Nanobody variants against a cyanobacterial DUF4326 domain

A tryptophan on a helix, set among lysine, arginine and small aliphatic side chains, was the most distinctive residue of the site on the target, a DUF4326 domain-containing protein from Cyanophyceae. All structures, and every judgment of whether binding rose, fell or held, were computed rather than measured.

Target sequence: MMKVLNGYVSGFGQEVGIYIGRAGKGKAGSVLANPFHIGKDGNRSEVIAKYRVWLWKKMQEKDPQVLTELRRIHAEQANVICFCSPQPCHGDVVLKAAKWLAEQ

Starting nanobody sequence: QVKLEESGGGLVQAGGSLRLSCAASGSSFSRLFIGWFRQAPGKEREFVADIFSSGSFTYYADSVKGRFTIYRDNYKNTVYLQMNSLKPEDTAVYYCNAYDVETTEMYWGQGTQVTVSS

Here is the predicted structure of the unmutated complex.
Amino acid sequence: MMKVLNGYVSGFGQEVGIYIGRAGKGKAGSVLANPFHIGKDGNRSEVIAKYRVWLWKKMQEKDPQVLTELRRIHAEQANVICFCSPQPCHGDVVLKAAKWLAEQ
Amino acid sequence: QVKLEESGGGLVQAGGSLRLSCAASGSSFSRLFIGWFRQAPGKEREFVADIFSSGSFTYYADSVKGRFTIYRDNYKNTVYLQMNSLKPEDTAVYYCNAYDVETTEMYWGQGTQVTVSS
Repeated sequence: MMKVLNGYVSGFGQEVGIYIGRAGKGKAGSVLANPFHIGKDGNRSEVIAKYRVWLWKKMQEKDPQVLTELRRIHAEQANVICFCSPQPCHGDVVLKAAKWLAEQ
Repeated sequence: QVKLEESGGGLVQAGGSLRLSCAASGSSFSRLFIGWFRQAPGKEREFVADIFSSGSFTYYADSVKGRFTIYRDNYKNTVYLQMNSLKPEDTAVYYCNAYDVETTEMYWGQGTQVTVSS
């Protein structure tokens, strides 16, 4: 549990997870979606680092939608779903942040 | 506006240790994430570790967990990367970087070479 699942591969072959990607492909966007784009905002590693700082800022500002989603992910021990796994993505950052927040 | 000076790189045998330093100067140290990326020959720059100014929020790439430790000295506005149990695959130019949490701007140092011989 609490894994990053690829929406293209898993579809509905595993337990239901919480979608954390952008709007599109028939899905509403998540407040946890990564606002940074590979290319425009850097390479994959740099974009993920920007996302980590962005998410940290949201947590420190006590953004209610972000905090609610992170707490829900931890409380349900939910998997998170995006379309970039198995390549590194912001989903790993989300799971670490959810665990960190629960320990505060 | 943020200036970063790296030091501490060099040649070390596998299994050895090095400590990198990144001194930050300029505006608003207190709102920076400061950390390290590295770039091996023929590869893209990849994240290694970072730490927020408070010291309470750290993050490590999986490839370095348990071997590398990032910490800071707020007195000197300096972030350190202690690298233990070094492997040849850790050979790279290590770049200090800083993220401003308000602007999301990234700042880079010039890099310091770490070479791990087998």

Numbering is sequential along each chain, and residues belong to the nanobody unless assigned to the target. In the starting design, which served as the first lead, Phe33 and the CDR2 and CDR3 loops covered target Val53 and Trp56. Asp50 formed a salt bridge with target Arg52, and framework aromatics lay against target Ser45, Glu46 and Ala49.

1. Phe52Met and Ser53Trp in CDR2, with Thr104Ile in CDR3, raised predicted affinity. Met52 lay against target Trp56 as the phenylalanine had, while positions 53 and 104 made no stable contact before or after. Phe57 newly reached target Ala97, but the contacts did not single out a responsible edit. This variant became the current lead.

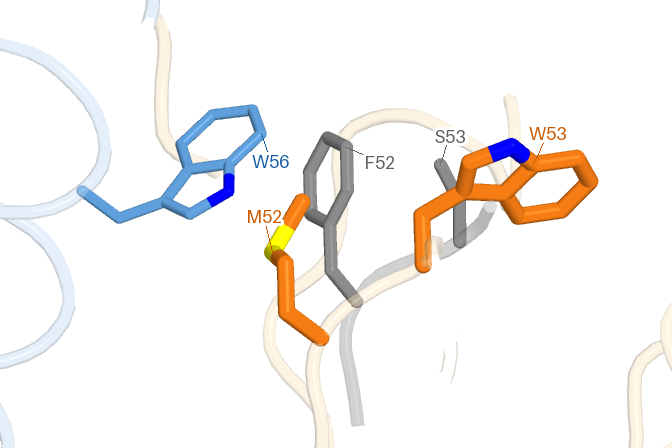
Phe52Met and Ser53Trp with target Trp56, showing old side chains in gray, new ones in orange and target residues in blue. These views use one predicted model apiece and draw its polar contacts as dashes; the text counts only contacts that most of the models share.

2. With Phe33Val in CDR1, binding was likely to be poorer. The ring had touched target Val53 and Trp56, whereas valine reached only Val53. The pose shifted, and contacts with target Ala49 and Ala97 were lost. In this background, the smaller side chain apparently left the nanobody less well seated. The edit was dropped.

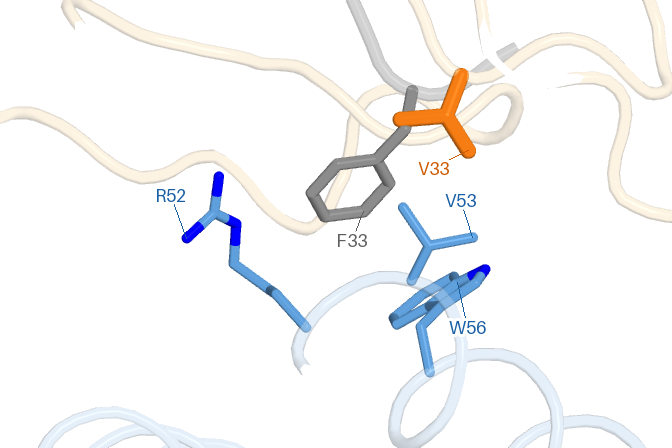
Phe33Val with target Arg52, Val53 and Trp56.

3. Binding was evaluated for Tyr99Ile in CDR3, which was predicted to help greatly. Tyrosine had rested on target Lys50 and Val53, while isoleucine sat against target Ala49 and Val53. Elsewhere, Tyr59 gained a hydrogen bond and Asp62 a salt bridge to target Lys96, and Val101 reached target Lys57. A compact, branched side chain probably fitted this small nonpolar patch better than a ring. The variant became the current lead.

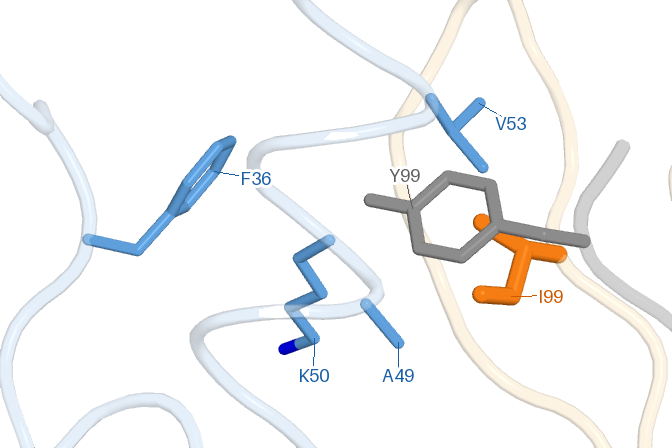
Tyr99Ile with target Phe36, Ala49, Lys50 and Val53.

4. For the Ile99His and Met106Arg variant, computed affinity declined. His99 kept target Val53 but lost Ala49. Met106 had lain along target Glu46 and Lys50, and arginine instead placed a positive charge near that lysine. Either the poorer nonpolar fit or charge repulsion could have been responsible, and neither edit was kept.

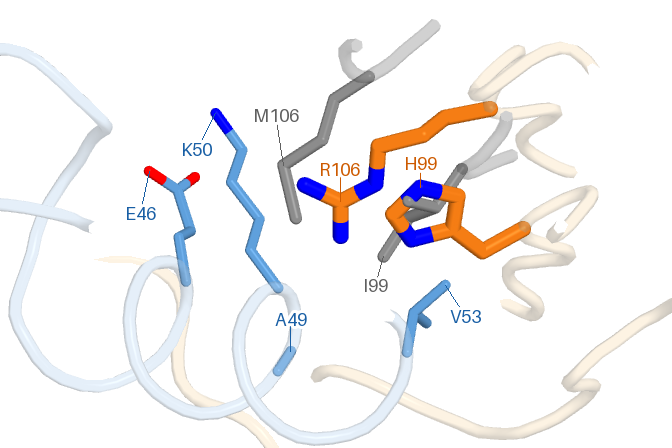
Ile99His and Met106Arg with target Glu46, Ala49, Lys50 and Val53.

5. Relative to the current lead, Phe33Leu with Phe57Asp and Tyr59His was predicted to bind worse. Leu33 lost target Trp56, and His59 kept target Arg52 but lost Lys96. Asp57 gave up the packing of phenylalanine against target Trp56 and Trp100, a surface plausibly ill suited to a small charged group. The effects could not be separated, and the lead stood.

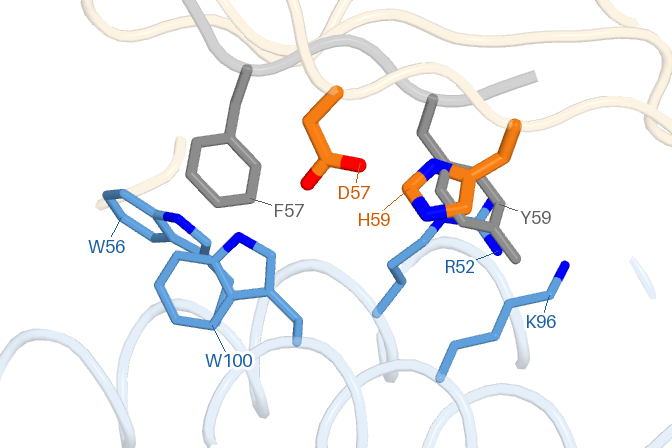
Tyr59His and Phe57Asp with target Arg52, Trp56, Lys96 and Trp100.

6. Met52Leu together with Ile99Phe lowered predicted affinity. The nanobody adopted a different pose, in which Leu52 no longer touched target Trp56 and Phe99 had moved from target Val53 toward Ile48 and Arg52, retaining Ala49. This was consistent with a ring fitting poorly at position 99, although Met52Leu may have contributed. Both edits were dropped.

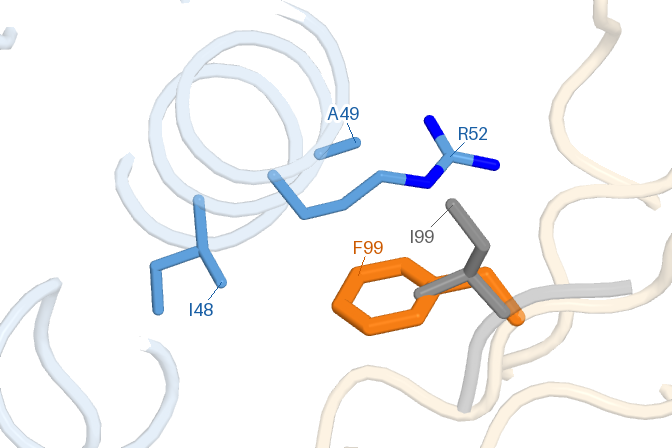
Ile99Phe with target Ile48, Ala49 and Arg52, with the old binder laid onto the new pose.

7. With Val101Ile in CDR3, binding was expected to be comparable. Isoleucine kept the contacts with target Trp56 and Lys57 but lost the one with Val53. The extra carbon seemed to offer no net benefit, and valine was retained.

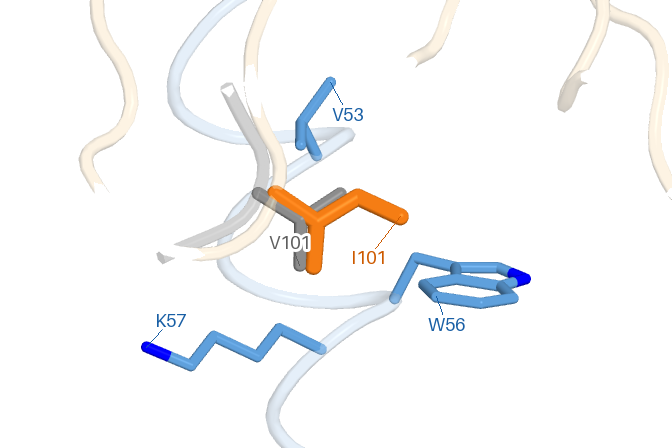
Val101Ile with target Val53, Trp56 and Lys57.

8. Phe57Ile in CDR2 neither helped nor hurt modelled binding. Isoleucine touched target Trp56 and Trp100 as phenylalanine had, suggesting that an aromatic ring was not required. A backbone hydrogen bond from Thr58 to target Lys96 replaced the polar links from Tyr59 and Asp62. The lead was unchanged.

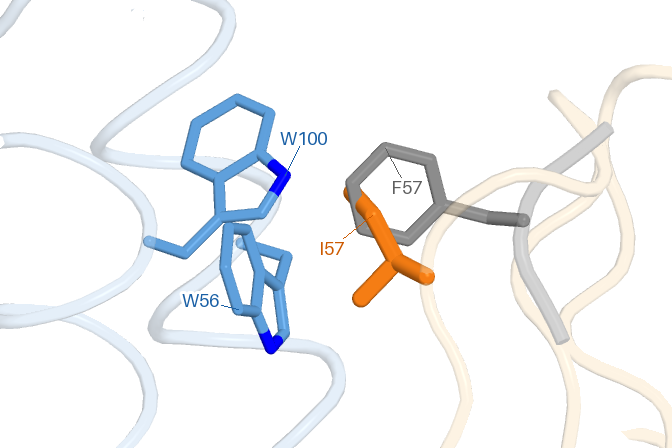
Phe57Ile with target Trp56 and Trp100.

9. For the Phe57Trp variant, predicted affinity held steady. The larger ring kept both target tryptophans and extended to target Arg52, Met59 and Ala97, while Tyr59 lost its hydrogen bond to target Lys96. Broader contact thus brought no evident gain, and Phe57 stayed.

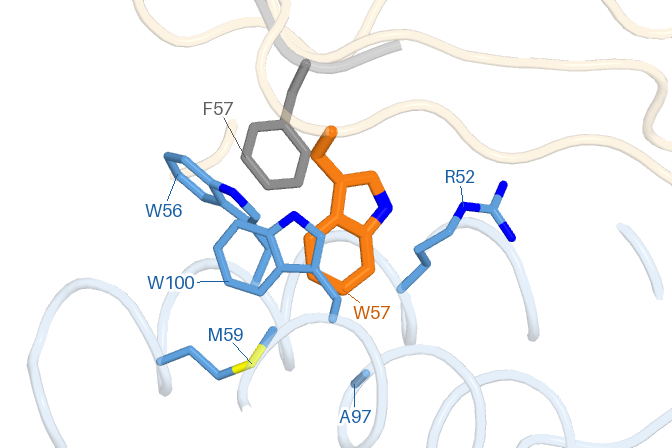
Phe57Trp with target Arg52, Trp56, Met59, Ala97 and Trp100.

10. The combination of Phe33Tyr, Tyr59Pro and Ile99Leu was predicted to bind far worse than the current lead. Tyr33 added a hydrogen bond to target Trp56, and Leu99 added contact with target Lys50. Pro59, however, lost target Lys96, as did Asp62. Proline may also have strained the strand after the CDR2 turn, since it lacks a backbone NH, but no edit was isolated. None was carried forward.

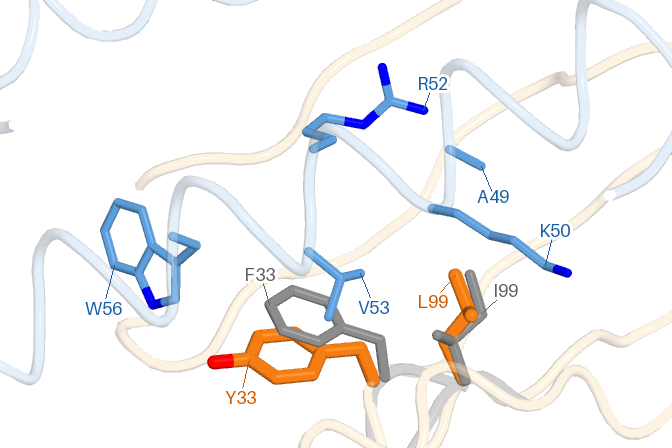
Ile99Leu and Phe33Tyr with target Ala49, Lys50, Arg52, Val53 and Trp56.

11. Asp50Gly in CDR2 with Glu102Ser in CDR3 sharply lowered predicted affinity. The edits removed the salt bridges to target Arg52 and Lys57, respectively. The nanobody took a different pose, with Gly50 out of contact and Ser102 only grazing target Pro88. The charge pairs may together have helped to orient it, and both acidic residues were retained.

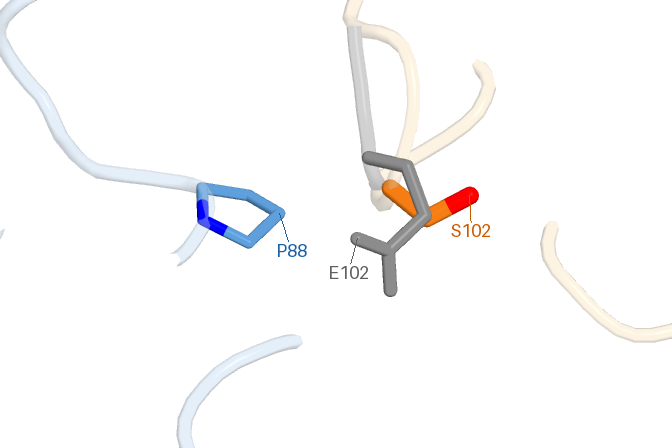
Glu102Ser with target Pro88, with the old binder laid onto the new pose.

12. With Val101Thr and Glu102Gln, binding was likely to be similar. Thr101 kept target Val53 but lost Trp56 and Lys57. Gln102 exchanged the salt bridge to target Lys57 for a backbone hydrogen bond and removed a negative charge from near target Glu61. That bridge therefore appeared replaceable, which pointed tentatively to Asp50Gly in the preceding variant. The lead stood.

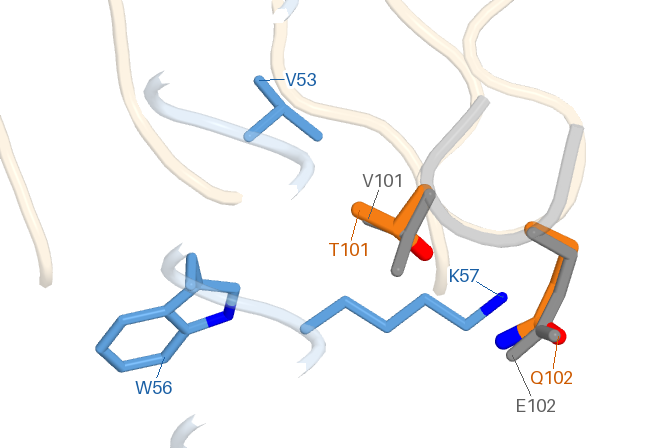
Val101Thr and Glu102Gln with target Val53, Trp56 and Lys57.

13. Binding was evaluated for Phe33Val with Ser54Asp in CDR2, and the pair was predicted to help. Val33 again touched target Val53 but not Trp56, and position 54 made no stable contact before or after. However, Trp53 now lay against target Trp56 and Gln60, and Met52 reached target Arg52, although the polar links to target Lys96 were lost. CDR2 may have settled in as the ring at position 33 was removed. The contrast with variant 2 could have reflected Asp54, the intervening Tyr99Ile, or both. This variant became the current lead.

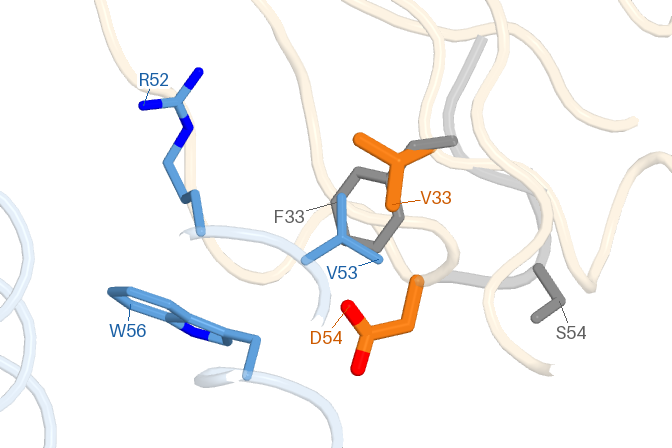
Phe33Val and Ser54Asp with target Arg52, Val53 and Trp56.

14. For the Trp53Thr and Glu102Thr variant, computed affinity declined. Trp53 had spanned target Trp56, Lys57 and Gln60, whereas threonine reached only Trp56. Thr102 merely brushed target Lys57, without a salt bridge. Weakening both contacts with this lysine at once may have been costly, and the edits were dropped.

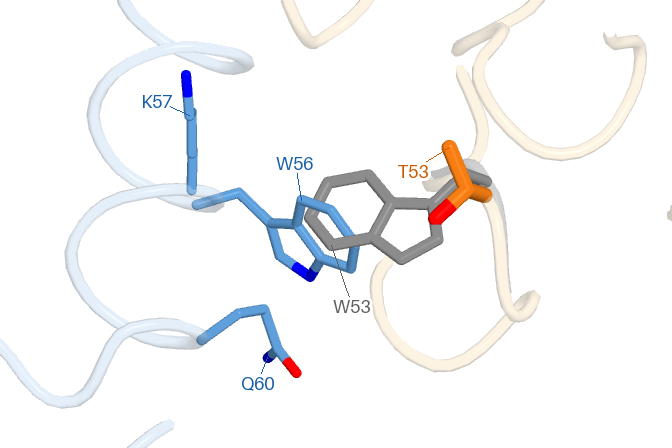
Trp53Thr with target Trp56, Lys57 and Gln60.

15. Relative to the current lead, Asp50Glu with Ser56Leu and Glu102Ile was expected to bind worse. Glu50 preserved the salt bridge to target Arg52. Leu56 lost the backbone hydrogen bond to target Trp100, Ile102 lost the bridge to target Lys57, and framework Arg45 lost its bridge to target Glu46. The new nonpolar side chains made little contact in return, and none of the edits was kept.

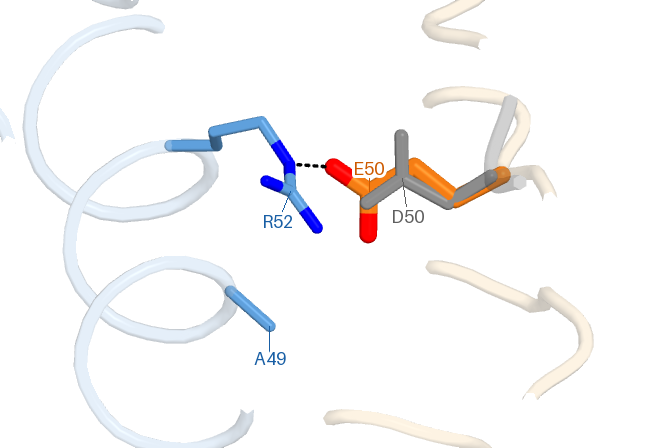
Asp50Glu with target Ala49 and Arg52.

16. Trp53Gln with Phe57Tyr lowered predicted affinity. Gln53 retained only target Trp56, while Tyr57 left that residue and kept target Trp100. The hydrogen bond from Ser56 moved from target Trp100 to Trp56. The more polar side chains may have disturbed the fit of CDR2 across these rings. The lead was unchanged.

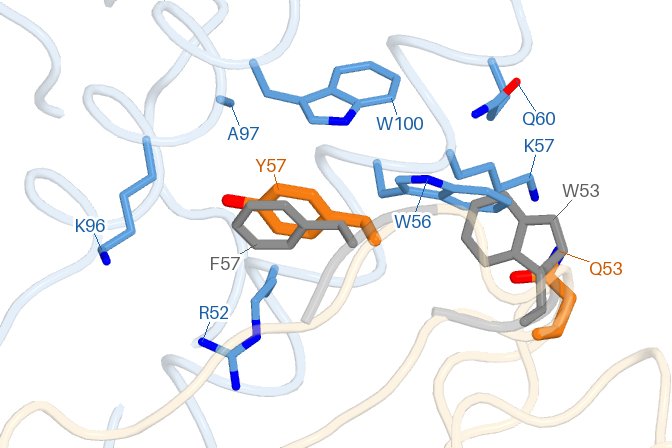
Phe57Tyr and Trp53Gln with target Arg52, Trp56, Lys57, Gln60, Lys96, Ala97 and Trp100.

17. With Ser56Gly in CDR2, binding was likely to be poorer. The backbone hydrogen bond to target Trp100 gave way to marginal contact with both target tryptophans, and Met52 lost target Arg52. Because both glycine and leucine lost this bond, serine probably supported a loop shape that allowed it. Ser56 was retained.

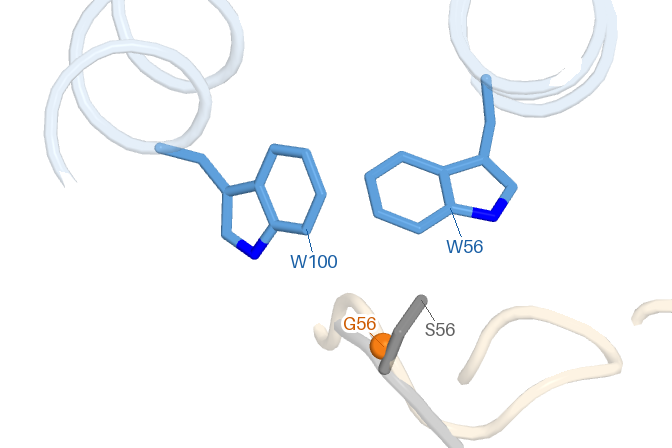
Ser56Gly with target Trp56 and Trp100.

18. Trp53Pro neither helped nor hurt modelled binding. Proline kept target Trp56 but lost Lys57 and Gln60, while Asp54 gained packing and a hydrogen bond with target Trp56. The reach of tryptophan thus seemed dispensable, so the declines in variants 14 and 16 could not be assigned to its loss alone. The edit was not adopted.

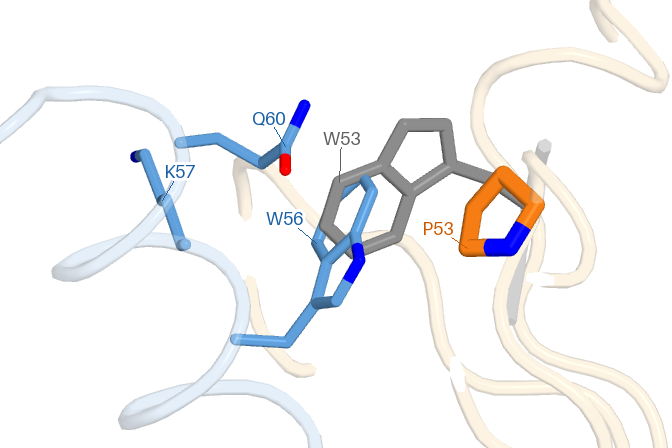
Trp53Pro with target Trp56, Lys57 and Gln60.

The best design overall was variant 13, carrying Phe33Val, Phe52Met, Ser53Trp, Ser54Asp, Tyr99Ile and Thr104Ile. It was predicted to bind far better than the starting nanobody, and its interface was modelled with confidence.

Final nanobody sequence: QVKLEESGGGLVQAGGSLRLSCAASGSSFSRLVIGWFRQAPGKEREFVADIMWDGSFTYYADSVKGRFTIYRDNYKNTVYLQMNSLKPEDTAVYYCNAIDVETIEMYWGQGTQVTVSS

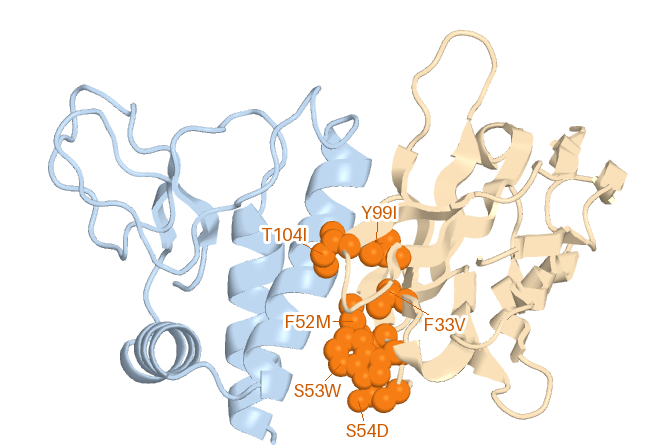
The final complex, with the target in pale blue, the nanobody in pale orange and side chains that differ from the start as orange spheres.

The predictions favored nonpolar coverage of the helical face of the target, supported by a few polar contacts. The clearest preference was for isoleucine over tyrosine at position 99, against target Ala49, Lys50 and Val53. Target Trp56 and Trp100 were suited by a hydrophobic residue at position 57, where phenylalanine, isoleucine and tryptophan were comparable, and by Ser56 with its backbone hydrogen bond. Met52 and either tryptophan or proline at position 53 added to the cover on target Trp56. An acidic residue at position 50 paired with target Arg52, while Met106 and the framework covered target Glu46. Position 101 was tolerant, and Val33 was favored only alongside Ile99 and Asp54.

The predictions argued against glycine at position 56 and rings at position 99. With less certainty, because these edits came in combinations, they also disfavored loss of the acid at position 50, aspartate or tyrosine at 57, proline at 59, and a positive charge at 106 beside target Lys50.